Scientist: The target is the acetolactate synthase small subunit from Laceyella, possibly just one domain of it: MKQTIKLRVNPKSSALARVMGMYVRRGIDIEHLLVEKEERSDFSTMTITMDCDALKLDQMIRQLSKQIDVIAVQKLSGESH

The starting design is a 93-residue minibinder: DPDRLEFRFVPIIVRGDRAVVVVPDLRPGYWLLVAVLGPPGARRVRVRIEPGDRYVEPWPIEIDIEGEPDPPLVEEPIPPDVDSAIVTVEVER

The predicted pose of the binder on its target:
């Protein structure tokens, strides 16, 4: 099951490393990772598409929200028109 | 585009001193993102990336990580004409 989340993060390399380390520990398969700098801020957006179920996604979101360098976490429910 | 990077994620858990992973189906225009989770007390990590099927510059490369980032992370652009990679991780305590 493909799930997509969007993170707003501090752009320091330590934020990327901590987020990816969480994925390694949980064995979550990442299909696609996109990192973009925001135009009007010092933050970056990480868009992560992963293959996991809804329970595992919710657990991951809770853990990500506890990271000091993760400013916001947004679940994208595969919406597109 | 330096403001927009796409990654092939390569998670590696090192239980002893060394791990080797083969990464198939590489795509040009992407980067390898290698994330290493080593045993407790690991102080230095060496990541070697080499082509799996043909010799291509600038590979092979070696990256030594000590301190930051923690956990160790390597971002490496995938050269054109590389179909696969062999990633070797060595951990020093």

How does it sit?

Colleague: Every structure and outcome here is a computed prediction, and none comes from an experiment. The binder's first strand pairs with a target strand, with Asp3, Leu5 and Phe7 making backbone hydrogen bonds to the target's Lys37, Val35 and Leu33. Alongside, binder Arg4 forms a salt bridge with target Glu36, while binder Glu6 and Tyr30 meet target His32. Nonpolar binder residues, including Phe9, Pro11, Ile13, Leu33, Leu37 and Leu73, cover a target helix running from Leu16 to Arg25. Each step makes a swap in the best design so far, which we call the template.

Scientist: Is the I65P variant predicted to bind more or less avidly than the starting design?

Colleague: Less avidly. Binder Ile65 lies in the sixth strand and has no steady contact with the target, yet the variant has no reliable docked position. Proline lacks a backbone amide hydrogen, so it may disrupt the binder's own sheet.

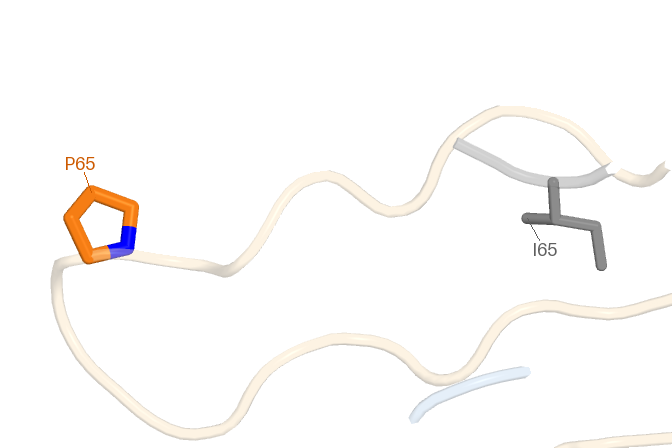
I65P laid onto the earlier pose, with the old side chain gray and the new one orange; target residues, blue in these close-ups, are too distant to appear. In every panel, a dashed line is a polar contact in that particular model; the discussion ignores those that don't recur across predictions.

Scientist: After I12K, does predicted binding go down?

Colleague: Yes, sharply. Binder Ile12, in the second strand, only grazes target Val24, and with lysine the placement becomes uncertain. A flexible, charged side chain may support that strand poorly.

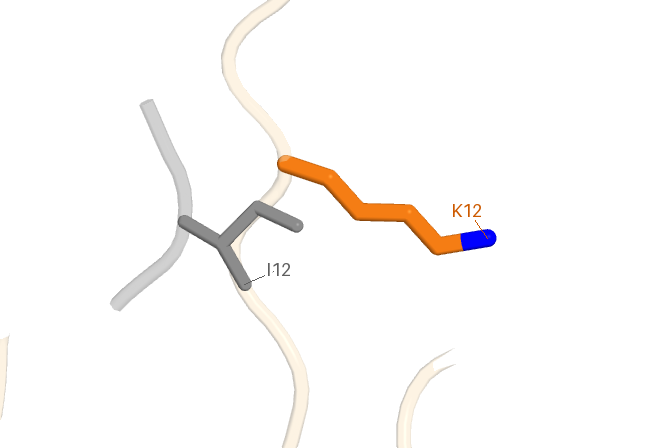
Close-up of I12K, with no target residue near enough to draw.

Scientist: Is D70N bad news for modelled binding?

Colleague: Yes, it is. Binder Asp70 sits in a loop, just brushing target Ala17 and Arg18. Asparagine removes a negative charge that might attract the arginine, but with no trustworthy pose for the variant, that remains a guess.

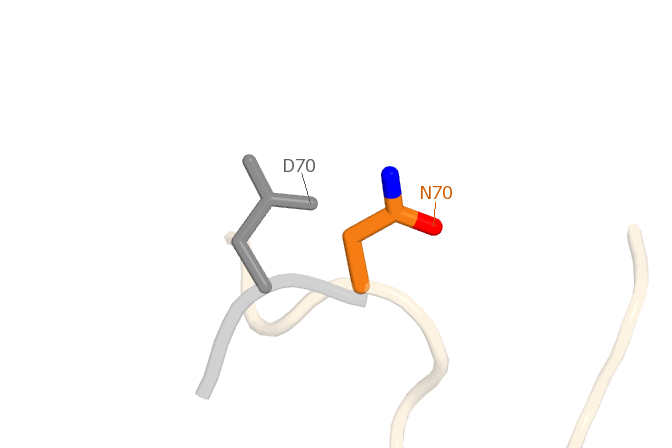
Close-up of D70N, with no target residue in range.

Scientist: Should we expect I12L to bind more or less avidly?

Colleague: Far less avidly. Again the slight touch on target Val24 gives way to an uncertain placement. Leucine is nonpolar, so charge cannot explain both results here. The strand may depend on isoleucine's branching next to the backbone, which leucine and lysine both lack.

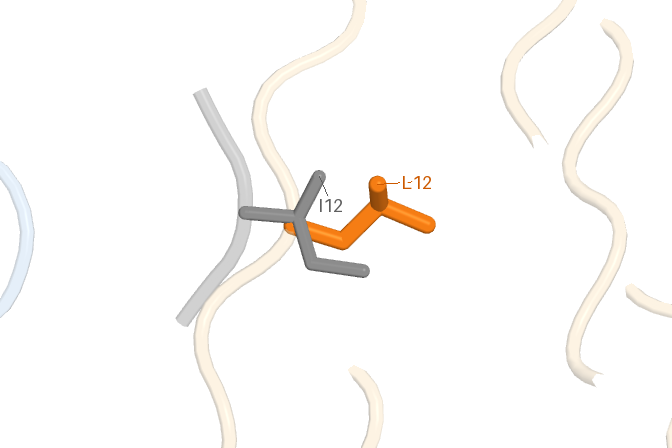
Close-up of I12L, with no target residue nearby.

Scientist: Does L73Q lower predicted binding?

Colleague: No, it raises it. Binder Leu73, in the seventh strand, rests against target Leu16, Ala17 and Met20. Glutamine keeps the Ala17 contact and hydrogen-bonds to that residue's backbone, while binder Leu33 loses touch with target Leu16. The new bond may outweigh the lost packing. The Gln73 design becomes the template.

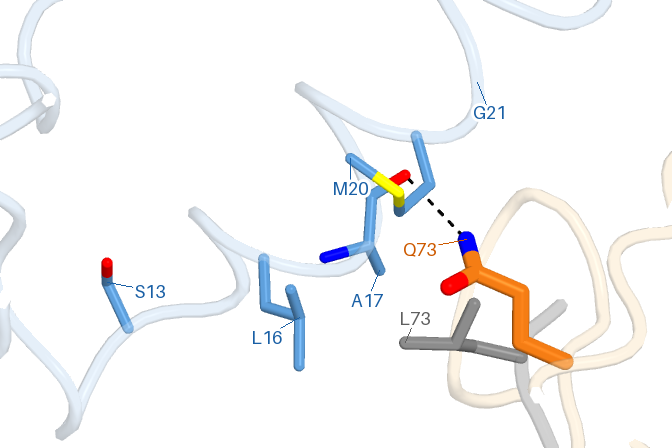
Close-up of L73Q with target Ser13, Leu16, Ala17, Met20 and Gly21.

Scientist: On this template, is I65P good or bad news for predicted binding?

Colleague: Very bad news. Binder Ile65 still has no lasting hold on the target, and proline again leaves the docking unresolved. That fits a problem within the binder's sheet.

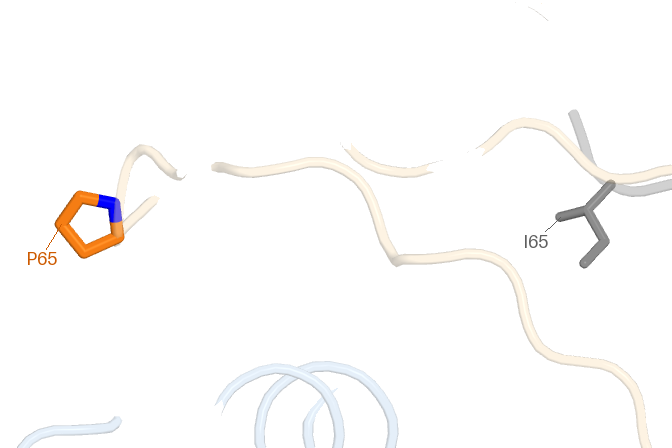
I65P laid onto the template's pose, with no target residue close enough to show.

Scientist: Does E75I bind more or less avidly in the model?

Colleague: Less avidly. In the binder's seventh strand, glutamate and isoleucine alike only skim target Leu16, so the extra nonpolar surface finds little to cover. Binder Leu33 regains its contact with that leucine, and the contacts don't account for the decline.

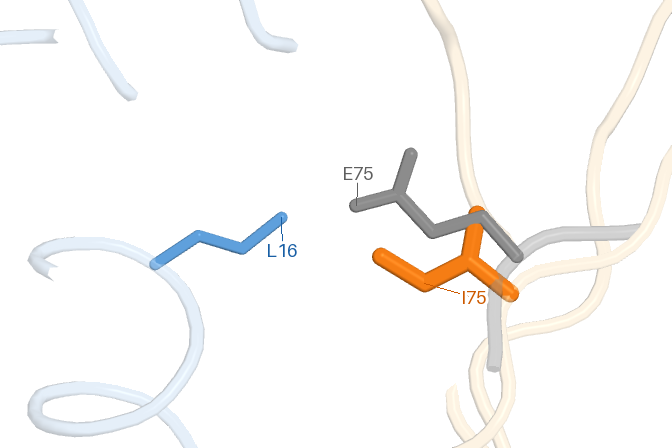
Close-up of E75I with target Leu16.

Scientist: With I61P, does computed binding drop?

Colleague: Yes, steeply. Binder Ile61 makes no consistent target contact, and the variant cannot be placed with confidence. It shares a strand with Ile65, so proline may cause similar trouble for the fold.

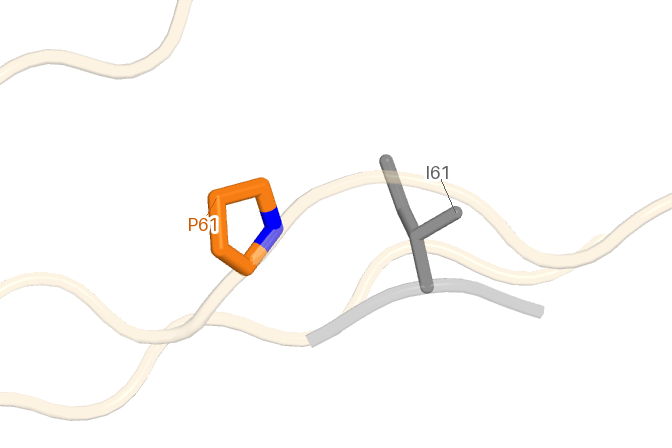
I61P laid onto the template's pose, with no target residue in range.

Scientist: Is A35P bad news for predicted binding?

Colleague: No, it's good news. Binder Ala35, in the fourth strand, hardly reaches target Val24, whereas proline nestles against both Met20 and Val24. Its compact ring seems to fill a nonpolar gap over the helix.

Nearby, binder Pro71 shifts from target Gly21 to Ala17, and binder Phe9 leaves target Tyr23. Binder Gln73 gains contact with target Met20 but loses its hydrogen bond to Ala17. The template now carries L73Q/A35P.

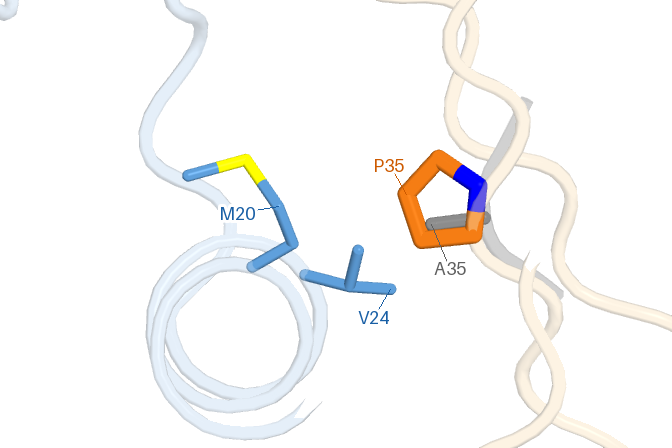
Close-up of A35P with target Met20 and Val24.

Scientist: Is E68R expected to bind more or less avidly?

Colleague: Much less avidly. Neither side chain at this binder loop position holds on to the target. Binder Pro71 picks up target Gly21 and binder Gln73 loses target Met20, so reversing the charge may shift the loop, though these changes hardly explain so large a fall.

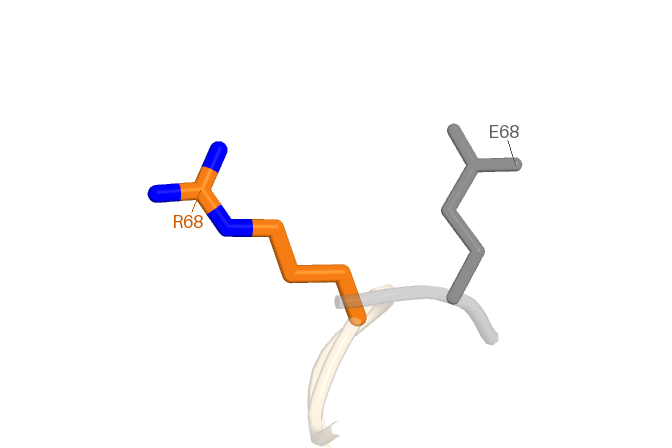
Close-up of E68R, with no target residue near enough to draw.

Scientist: After D3I, does predicted binding fall?

Colleague: Yes, it falls. This binder loop residue keeps its backbone hydrogen bond to target Lys37 but no longer packs against it. Binder Pro2 gains contact with target Glu38, while binder Tyr30 loses its hydrogen bond and packing with target His32. An acidic side chain plausibly suits the neighboring lysine better.

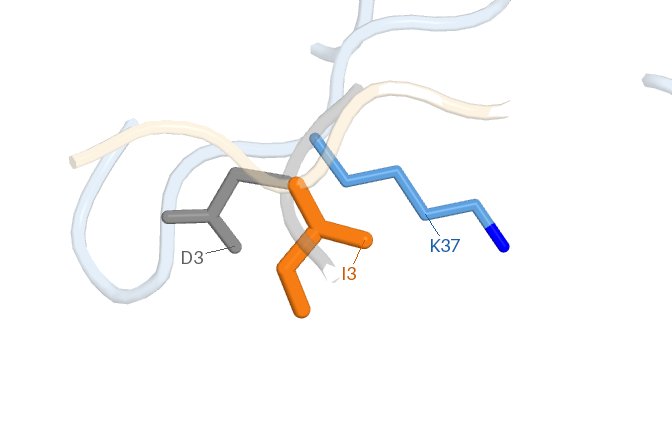
Close-up of D3I with target Lys37.

Scientist: Is E50D good or bad news in the predictions?

Colleague: Bad news. Neither acid has a steady target contact from this spot in the binder's fifth strand. Binder Asp70 gains a salt bridge to target Arg18, but binder Tyr30 lets go of target His32, and binder Pro71 of target Ala17. Aspartate generally suits strands less well, so it may subtly reshape the binder.

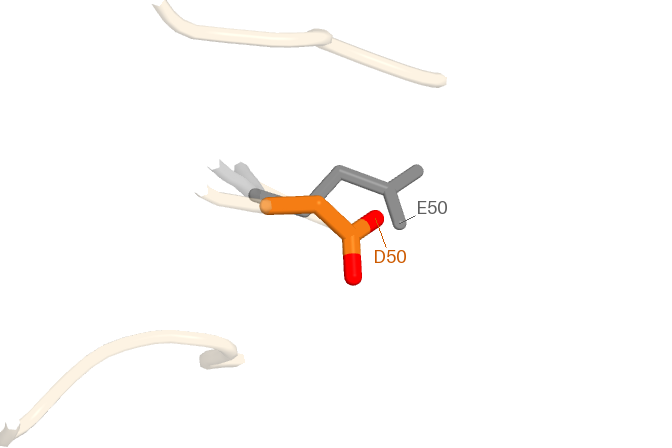
Close-up of E50D, with no target residue nearby.

Scientist: Does the model have I13W binding more or less avidly?

Colleague: Far less avidly. Tryptophan, like isoleucine, leans on target Val24 from the binder's second strand, but binder Pro35 and Gln73 both lose target Met20. The bulky ring may prop the sheet away from the helix.

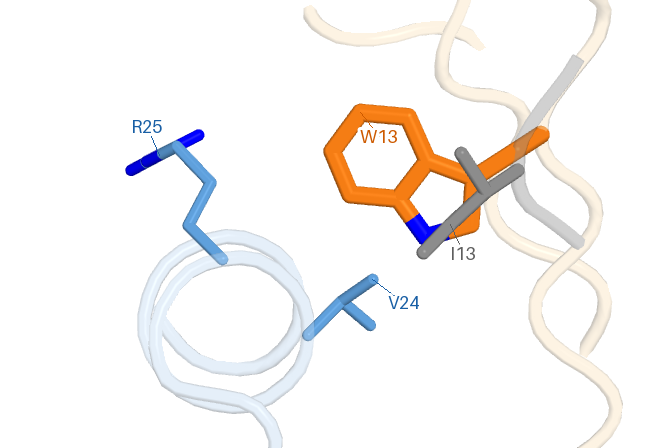
Close-up of I13W with target Val24 and Arg25.

Scientist: Does R4L bring predicted binding down?

Colleague: Yes, a long way. Leucine preserves the packing of the binder's first strand against target Leu34 and Glu36, but cannot form arginine's salt bridge to Glu36. Binder Glu6 also stops packing against target His32. The charge pair probably helps secure the paired strands.

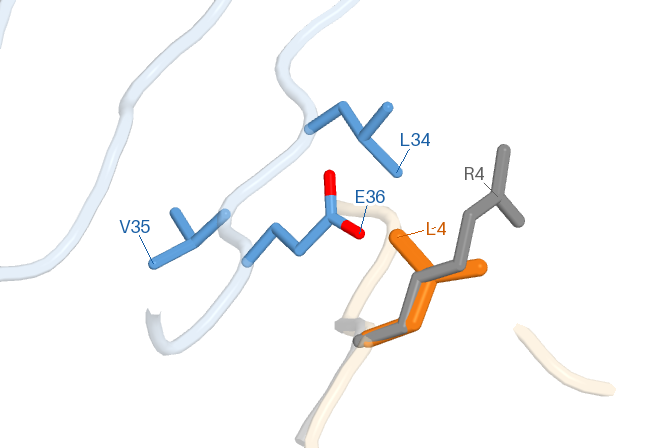
Close-up of R4L with target Leu34, Val35 and Glu36.

Scientist: Is Y30G bad news for computed binding?

Colleague: Yes, very bad. From a binder loop, Tyr30 lies against target His32 and hydrogen-bonds to it. Glycine does neither, and binder Glu6 loses its packing on the same histidine. The tyrosine seems to brace this corner, and glycine may also loosen the loop.

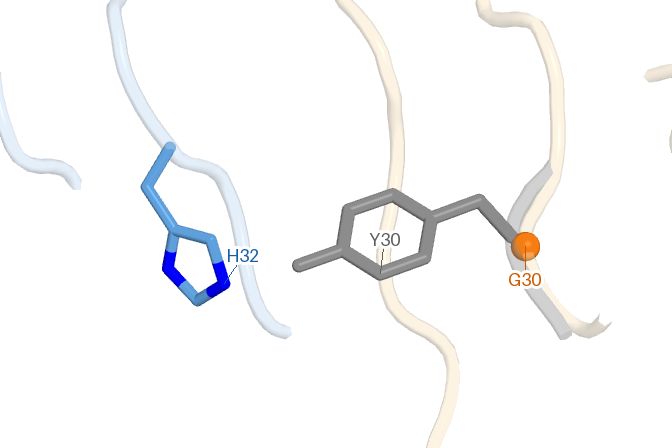
Close-up of Y30G with target His32.

Scientist: Is P35Q predicted to bind more or less avidly?

Colleague: Much less avidly. Glutamine keeps contact with target Met20 and hydrogen-bonds to the backbone of Ala17 and Gly21, but gives up proline's contact with Val24. Binder Leu33 and Gln73 lose target Met20, and binder Leu37 loses target Arg25. Alanine seems a little small here, while a long polar side chain appears to disturb more packing than its bonds repay.

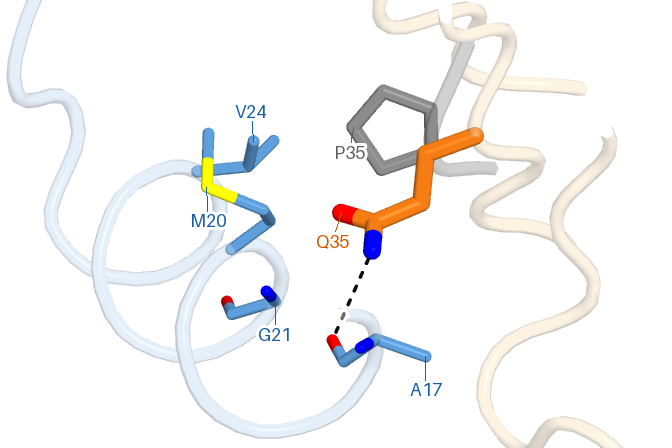
Close-up of P35Q with target Ala17, Met20, Gly21 and Val24.

Scientist: After P11Y, does modelled binding decline?

Colleague: Yes, greatly. Binder Pro11 sits in a loop against target Val24, and the tyrosine variant has no dependable pose. The larger ring may not fit, or the loop may need proline's rigidity.

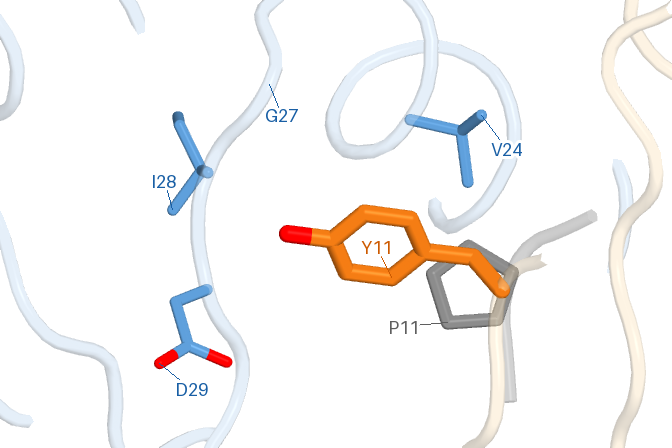
Close-up of P11Y with target Val24, Gly27, Ile28 and Asp29.

Scientist: Is Q73L good or bad news for predicted binding?

Colleague: Good news. Both side chains lie against target Leu16, Ala17 and Met20. Glutamine's earlier advantage came with a hydrogen bond that disappeared when binder Pro35 arrived. Without it, leucine is probably the better match for this nonpolar patch, so the preferred residue can depend on its neighbors. Leu73 returns to the template, and Pro35 stays.

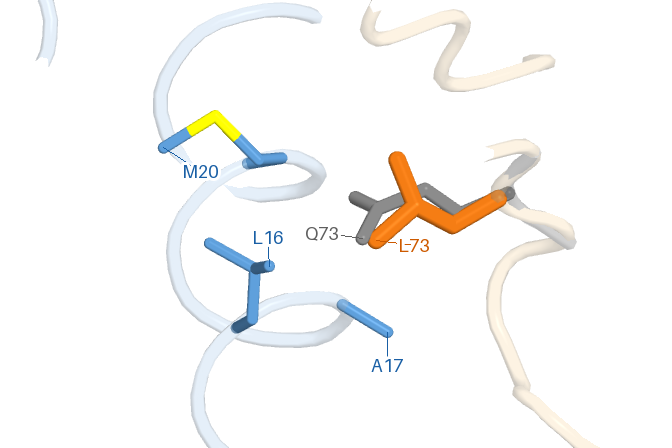
Close-up of Q73L with target Leu16, Ala17 and Met20.

Scientist: On this template, should I61P bind more or less avidly?

Colleague: Far less avidly, by prediction. Neither isoleucine nor proline engages the target steadily, yet binder Phe9 loses target Asp29, and binder Tyr30 loses its hydrogen bond and packing with target His32. A distorted sixth strand may be unsettling the interface from a distance.

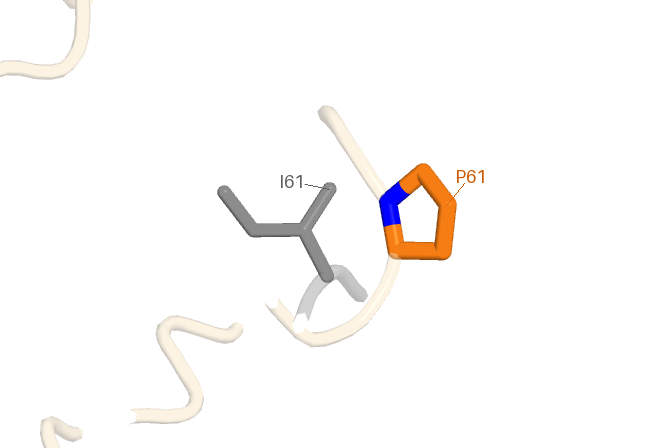
Close-up of I61P, with no target residue close enough to show.

Scientist: Which design comes out best overall?

Colleague: The one that differs from the start only by A35P. It is predicted to bind far better, with a confidently modelled interface. Its sequence is: DPDRLEFRFVPIIVRGDRAVVVVPDLRPGYWLLVPVLGPPGARRVRVRIEPGDRYVEPWPIEIDIEGEPDPPLVEEPIPPDVDSAIVTVEVER

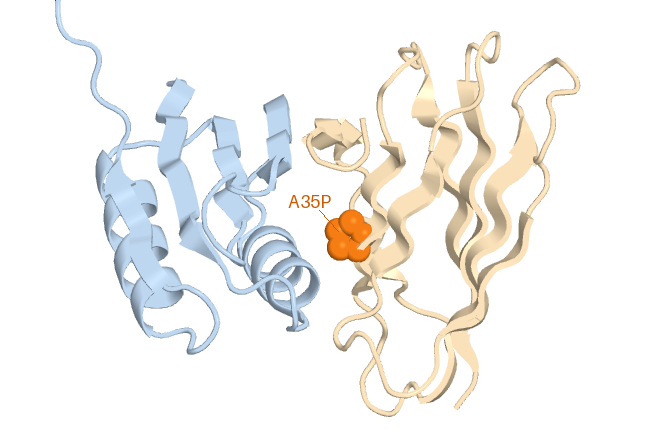
The whole final complex, with the target pale blue, the binder pale orange and the changed side chain, Pro35, as orange spheres.

Scientist: So what does this target want from a binder?

Colleague: The predictions favor a strand that pairs with the target's Leu33, Val35 and Lys37, backed by complementary side chains. On the binder, that means acidic Asp3 beside target Lys37, positive Arg4 opposite target Glu36, and Glu6 and aromatic Tyr30 hydrogen-bonding to target His32.

Over the target's helix, especially Met20 and Val24, they favor snug nonpolar cover from binder Phe9, Pro11, Ile13, Leu33, Leu37 and Leu73, with compact Pro35 filling the gap. Glutamine at binder position 73 is preferred only in the setting where it makes a hydrogen bond.

They disfavor bulky aromatics at binder positions 11 and 13, a long polar side chain at 35, and proline at 61 or 65, even though it suits 35. They also favor keeping binder Ile12, Glu50, Glu68, Asp70 and Glu75, since a residue with little target contact can still matter to the predicted fit.